# Mutations in a minibinder against a CBS domain-containing protein

The target is a CBS domain-containing protein from a Saprospirales bacterium, possibly just one domain of it. The binder is a 65-residue minibinder.

Target sequence: MYNCASDPVSKIMTSDVICVSPNQTMEEVERVFNENAINHLPVVNENREILGMVSKSDVYKVSYGLSVFHNRYKKVYNQSLFRSLLVSDVMTENVASLSKDKSIGVAIGIFKENLFRALPIVEDKVVVGIVTPIDIISKCVAP

Starting binder: PSRHARLAEQALRESYEAVKGLEDKEEAKNALQYQLNRIESLRKFTEEELKYVRKVFRELYKKIQ

Predicted complex (target, then binder):
Amino acid sequence: MYNCASDPVSKIMTSDVICVSPNQTMEEVERVFNENAINHLPVVNENREILGMVSKSDVYKVSYGLSVFHNRYKKVYNQSLFRSLLVSDVMTENVASLSKDKSIGVAIGIFKENLFRALPIVEDKVVVGIVTPIDIISKCVAP
Amino acid sequence: PSRHARLAEQALRESYEAVKGLEDKEEAKNALQYQLNRIESLRKFTEEELKYVRKVFRELYKKIQ
Repeated sequence: MYNCASDPVSKIMTSDVICVSPNQTMEEVERVFNENAINHLPVVNENREILGMVSKSDVYKVSYGLSVFHNRYKKVYNQSLFRSLLVSDVMTENVASLSKDKSIGVAIGIFKENLFRALPIVEDKVVVGIVTPIDIISKCVAP
Repeated sequence: PSRHARLAEQALRESYEAVKGLEDKEEAKNALQYQLNRIESLRKFTEEELKYVRKVFRELYKKIQ
């Protein structure tokens, strides 16, 4: 039987991670989510060091509230709003991150204690991967 | 003006263009005011940025006769 909890998170993480910068617009973020099957984007500086996270649900929250307008200008209003907002305006700061050599058990503890849906994996603050609770469930099996 | 103020200005001008031709001028004014309120609620402007953004809003609002 495998005890996955003692394995490093790097064993199960998604290493092909798409990141965004705080200076990008929420329009660009919406496009990234629409073009990719992902729900979370780490926000990084020029050295790919973690600054925060933005999620697909953050995009939905920004677009909420335009039901009172006719359909013909509703789209323009949302597009104009998304172009006016930077990632830094919307992102969650002070996100937990985990070193790539830390155990899956540590990651489980973080998910149990927090409302996070994704955990950026780092090497000296540089984002090298991302782990979700689904990654743990699907990749931690007993024979 | 700062990048944040310029982006907000662009959003307000685009929003004005979308509603400037409405026959119901109160609807057009309310829509523009609503967009300003959303922009202000979703990001923090410095006092100088806010002054600029509100100046742009007032100019556009006046154009809705």

The site lies mainly in the helices and loops from target V62 to D89. It offers aromatic rings (F69, Y73, Y77), aliphatic side chains (including V76, L81, L85 and L86), serines S80 and S84, and charged R83 and D89. The binder meets it with helices 1 and 2 and adjoining loops.

All structures and binding effects here are computed, and none is measured experimentally. Each design adds one mutation to the reference, the best binder up to that point.

## R43K

Against the starting reference, the R43K variant is predicted to bind tighter. In the loop after binder helix 2, arginine rests against target D89 and forms a salt bridge with it. Lysine keeps the bridge, adds a hydrogen bond to the backbone of target S84 and contacts L85, although binder A31 loses its backbone hydrogen bond to target Y77. The shorter cation seems to fit this corner better. R43K is carried forward.

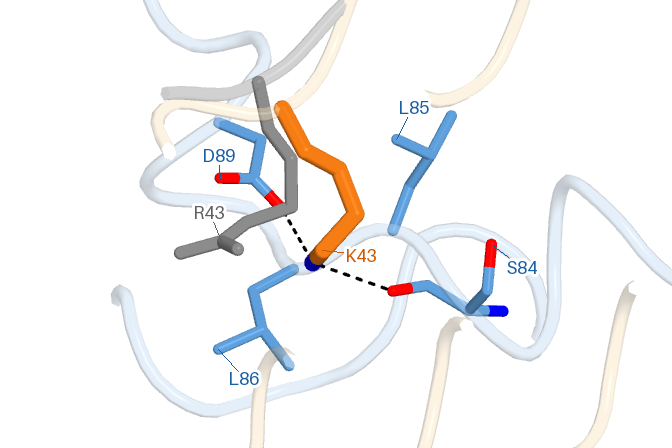
R43K beside target S84, L85, L86 and D89, with the old side chain in gray, the new in orange and target residues in blue. Here and below, any dashes link polar atoms that lie close in one sampled model; a bond that most other predictions lack is treated as absent in the text.

## Q35N

Versus the reference, Q35N is predicted to bind far worse. From helix 2, glutamine lies against target Y77 and hydrogen-bonds to its backbone. Asparagine, one methylene shorter, only grazes target S80, so its amide probably cannot span the gap. Helix 1 also suffers: binder E14 and S15 lose their hydrogen bonds to target S80 and Y77, respectively.

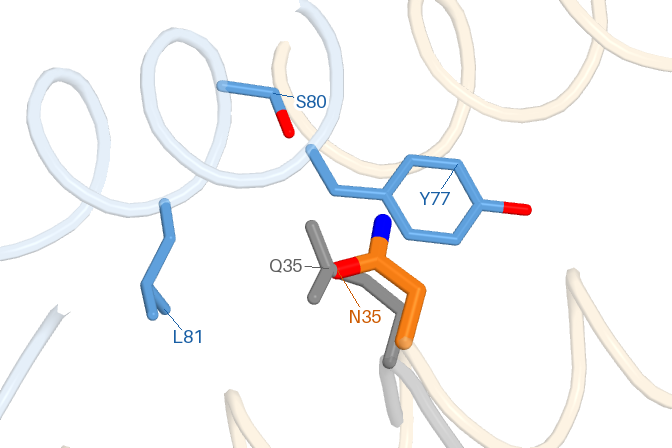
Q35N with target Y77, S80 and L81.

## A8V

The computed outcome of A8V is improved engagement of the target. Either side chain at this helix 1 position only brushes target S84. Elsewhere, binder L22 gains contact with target R72 and binder R38 with target F69, while binder Y34 lets go of target G65. The local contacts do not explain the gain. A8V joins R43K in the reference.

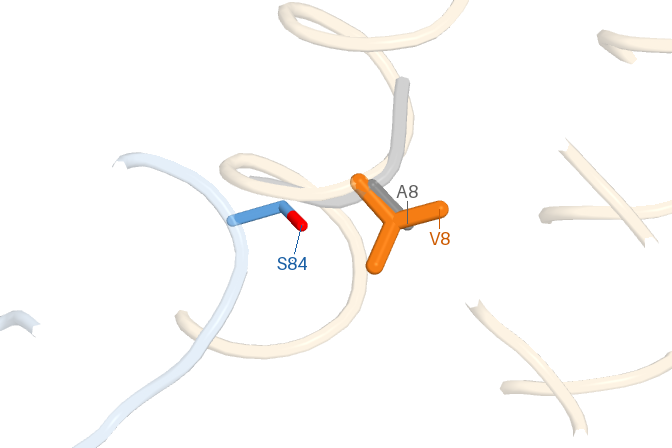
A8V with target S84.

## Q65N

Next to the reference, the Q65N variant is expected to bind about equally well. Neither amide makes a lasting target contact from the binder's C-terminus, which may be why length matters little here. The reference keeps Q65.

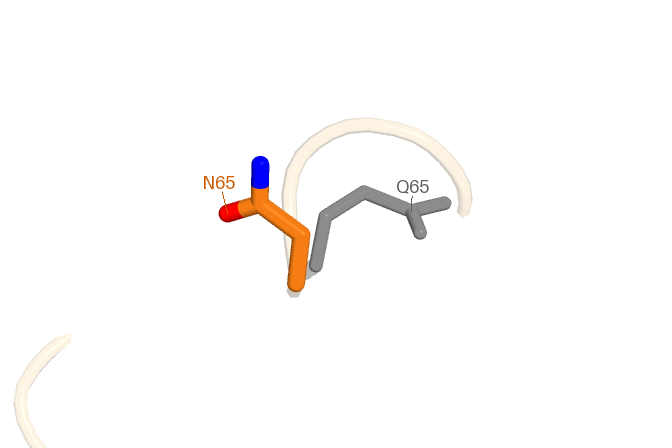
Q65N, with no target residue near enough to draw.

## L32P

In the modelled complex, L32P greatly reduces affinity. Leucine makes only glancing contact with target Y77, yet the proline variant cannot be placed reliably on the target. Proline lacks the backbone NH that a helix needs, so distortion of helix 2 is a likelier cause than the missing leucine contact.

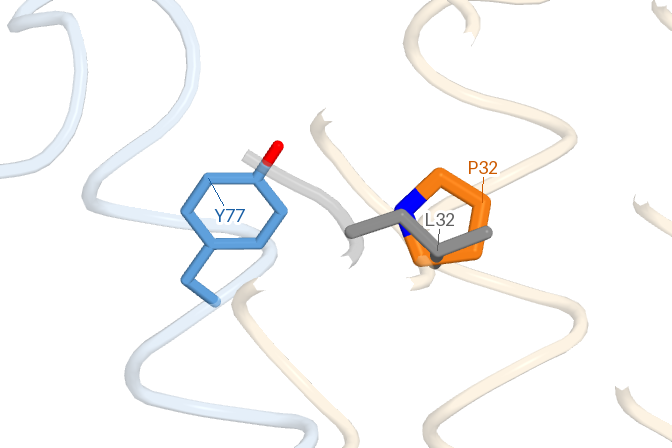
L32P with target Y77.

## A18S

Compared with the reference, A18S produces much looser predicted binding. Alanine in helix 1 nestles against target V76 and Y77, whereas serine retains only V76. The backbone hydrogen bond between binder S15 and target Y77 also disappears, and new hydrogen bonds from binder Y34 and R38 do not compensate. A hydroxyl appears ill suited to this snug, largely nonpolar spot.

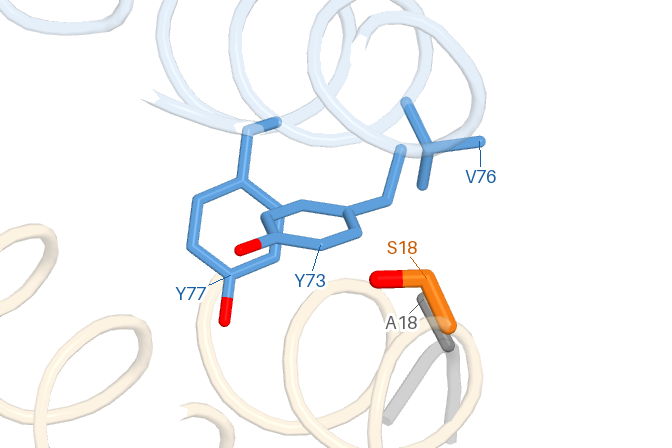
A18S with target Y73, V76 and Y77.

## R38D

Set against the reference, the R38D variant has far weaker computed binding. Arginine reaches from helix 2 to hydrogen-bond with the backbone of target V62 and lies along L66 and F69. With aspartate, no dependable binding arrangement emerges. A short carboxylate offers neither arginine's reach nor its hydrogen-bond donors, which plausibly explains the loss.

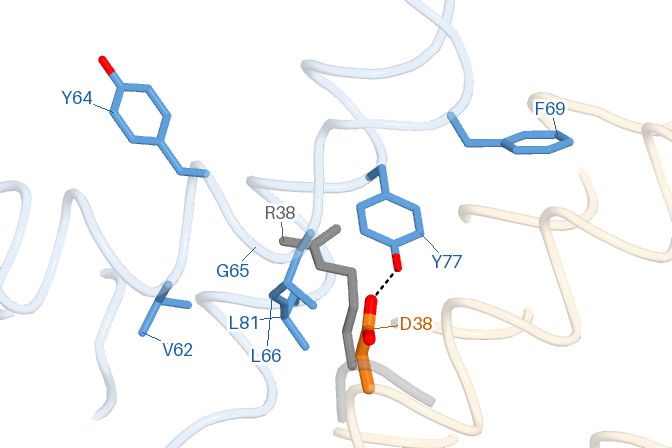
R38D with nearby target residues, including V62, L66 and F69.

## R38A

Versus the reference, R38A is modelled to bind far worse. Alanine removes the atoms that reach target V62, L66 and F69, and the binder's placement is again uncertain. Since a neutral residue also fails, the common problem is probably the absence of arginine, more than aspartate's negative charge.

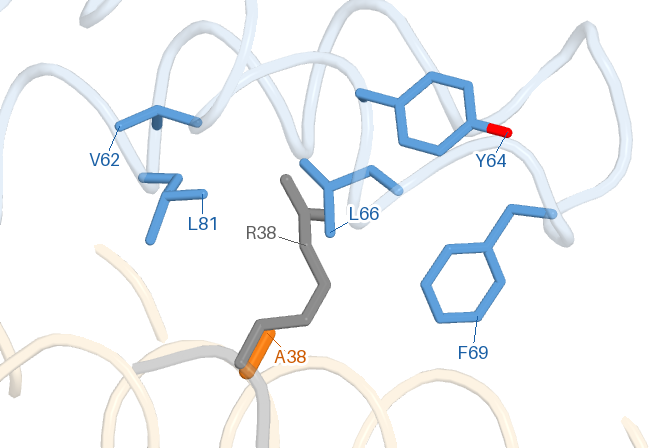
R38A with target V62, Y64, L66, F69 and L81.

## A31K

The predicted outcome of A31K is a large loss of engagement. Alanine in helix 2 sits among target F69, Y73 and Y77. Lysine keeps the first two but trades packing against Y77 for a backbone hydrogen bond. Binder S15 loses its hydrogen bond to that tyrosine, and binder A18 its contact. The long, charged side chain likely disturbs an aromatic cluster that accommodates a methyl group well.

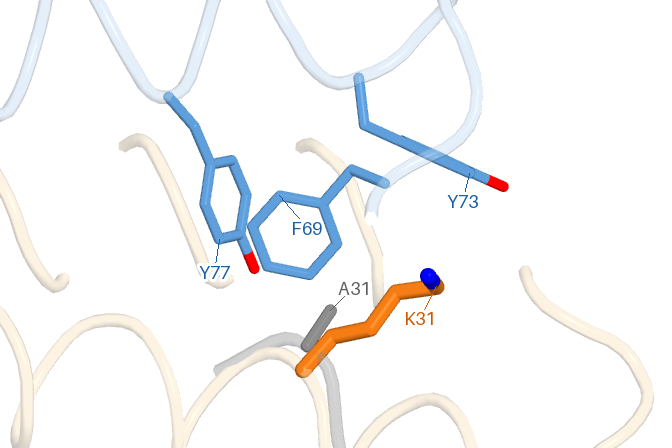
A31K with target F69, Y73 and Y77.

## A18M

Next to the reference, the A18M variant is expected to bind much worse. Alanine fits against target V76 and Y77, but methionine yields no trustworthy complex from which to read new contacts. Its hydrophobicity is no rescue, suggesting that space here is limited.

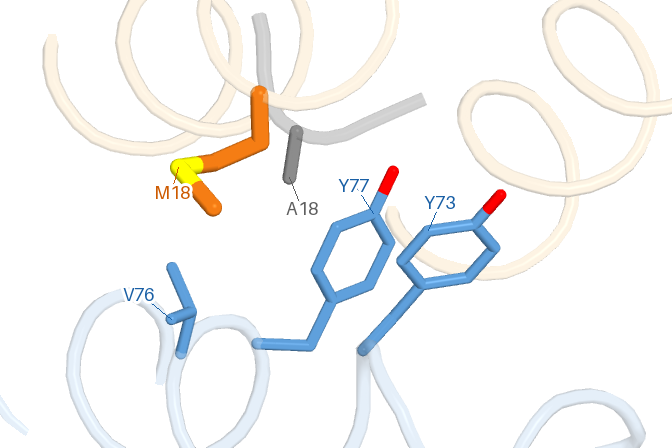
A18M with target Y73, V76 and Y77.

## E27D

For the modelled complex, E27D is roughly affinity-neutral. Both acids hydrogen-bond from helix 2 to target Y73, so this contact apparently tolerates a carboxylate on a shorter stalk. The reference keeps E27.

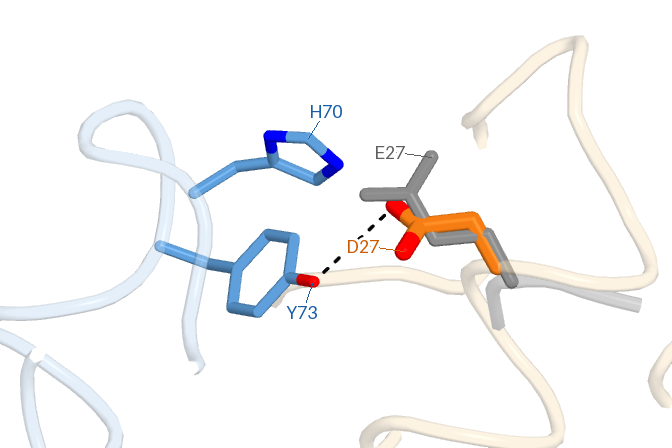
E27D with target H70 and Y73.

## L7M

Compared with the reference, L7M produces nearly equivalent predicted binding. Methionine in helix 1 covers target S84 and L86 as leucine does, though binder R38 slips off target L66. A flexible hydrophobic residue of similar size seems an adequate substitute, but L7 stays.

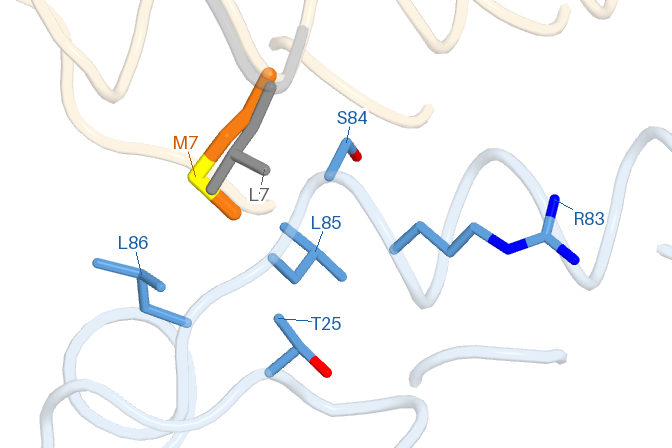
L7M with target T25, R83, S84, L85 and L86.

## A18W

Against the reference, the A18W variant is computed to bind far more weakly. Tryptophan touches target V76 but gives up Y77. Binder S15 loses its hydrogen bond to target Y77, and binder V19 and L22 part from target Y73 and R72, respectively. The indole probably props this end of helix 1 away. Serine, methionine and tryptophan are all larger than alanine, which points to size as the shared problem.

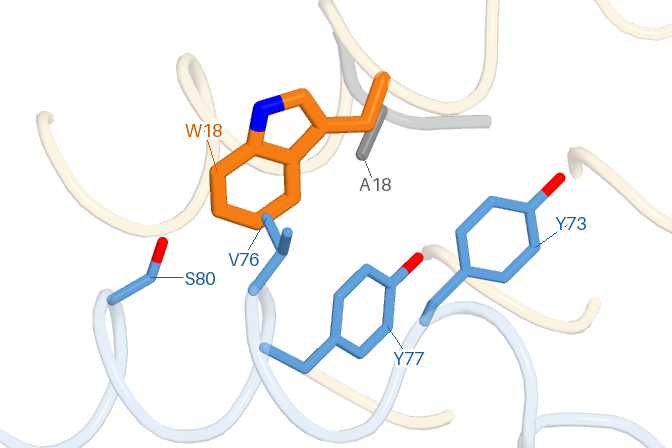
A18W with target Y73, V76, Y77 and S80.

## F45L

Versus the reference, F45L is predicted to bind better. Neither residue holds a target contact from this loop beyond helix 2, so the contacts leave the improvement unexplained. An effect on the binder's own packing is possible. F45L is carried forward with R43K and A8V.

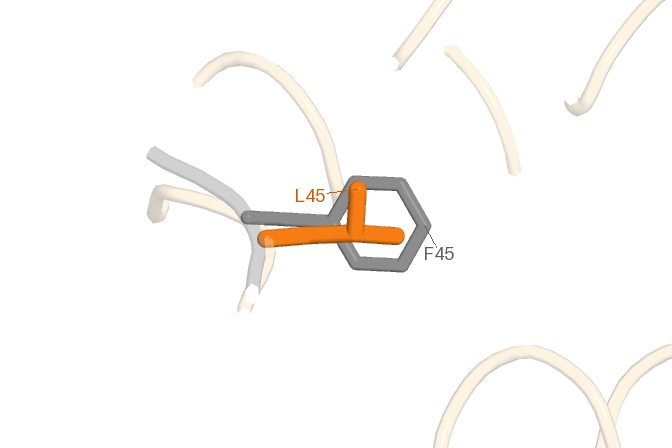
F45L, with no target residue near enough to draw.

## A11E

The modelled outcome of A11E is a large drop in engagement. Alanine in helix 1 rests on target S80. Glutamate keeps that contact and adds packing and a hydrogen bond to target S84, while binder H4 and K43 also gain hydrogen bonds. However, binder L7 leaves target L86, and target Y77 loses its hydrogen bond with binder S15 and its contact with binder A18. The added polar contacts seem to come at the cost of seating helix 1 closely.

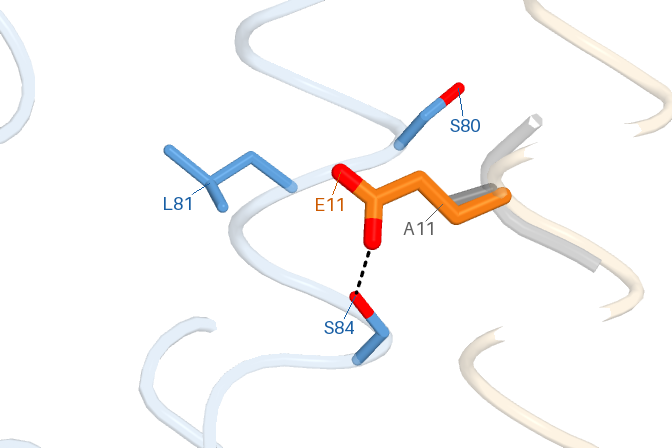
A11E with target S80, L81 and S84.

## L32Y

Next to the reference, the L32Y variant is predicted to bind about as well. Tyrosine, like leucine, only skims target Y77, and its tolerance supports a backbone explanation for proline's effect. Binder R38 loses its hydrogen bond to target V62 without evident cost, so that bond alone may not account for arginine's value. The reference keeps L32.

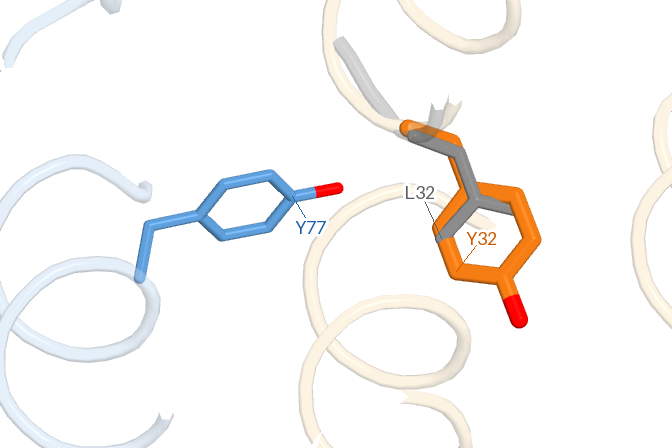
L32Y with target Y77.

## E27T

In the computed complex, E27T reduces affinity. Glutamate leans on target Y73 and hydrogen-bonds to it, while threonine makes no persistent target contact. Binder A31 also loses target Y73, and binder R38 gains target L81 but drops its bond to V62. Given that aspartate is tolerated, the short, neutral threonine probably lacks the reach or acceptor strength to hold the tyrosine. E27 stays.

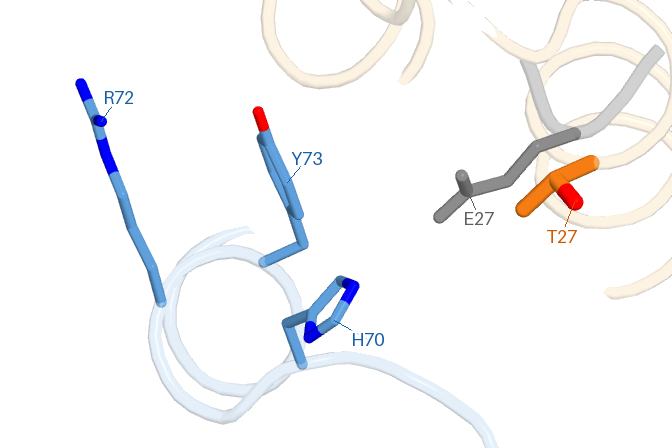
E27T with target H70, R72 and Y73.

## A8V/R43K/F45L

The best design overall is A8V/R43K/F45L. It is predicted to bind far better than the starting binder, and its interface is modelled with confidence.

Final binder: PSRHARLVEQALRESYEAVKGLEDKEEAKNALQYQLNRIESLKKLTEEELKYVRKVFRELYKKIQ

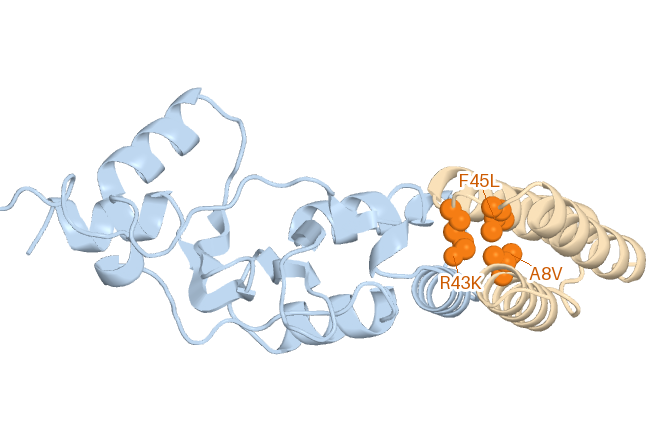
The final complex, with the target in pale blue, the binder in pale orange and the A8V/R43K/F45L side chains as orange spheres.

## What this target wants from a binder

The predictions favor two helices seated closely around target Y77 and its neighbors F69, Y73 and V76. Alanine is preferred at binder positions 11, 18 and 31, where every larger residue tried is heavily penalized. Loss of the backbone hydrogen bond between binder S15 and target Y77 is a recurring warning sign, even when other hydrogen bonds appear.

Around that center, the predictions favor polar side chains with enough reach: binder Q35 for the backbone of target Y77, binder R38 for the region around target V62, and either acid at binder position 27 for target Y73. At binder position 43, lysine is preferred to arginine for target S84, L85 and D89. Leucine or methionine at binder position 7 covers target L86. Binder V8 and L45 are also favored, though direct contacts do not show why.

The changes to avoid, by these predictions, are added bulk at the close-fitting alanines, shorter side chains at binder positions 35 and 38, threonine in place of the acid at 27, and proline within helix 2.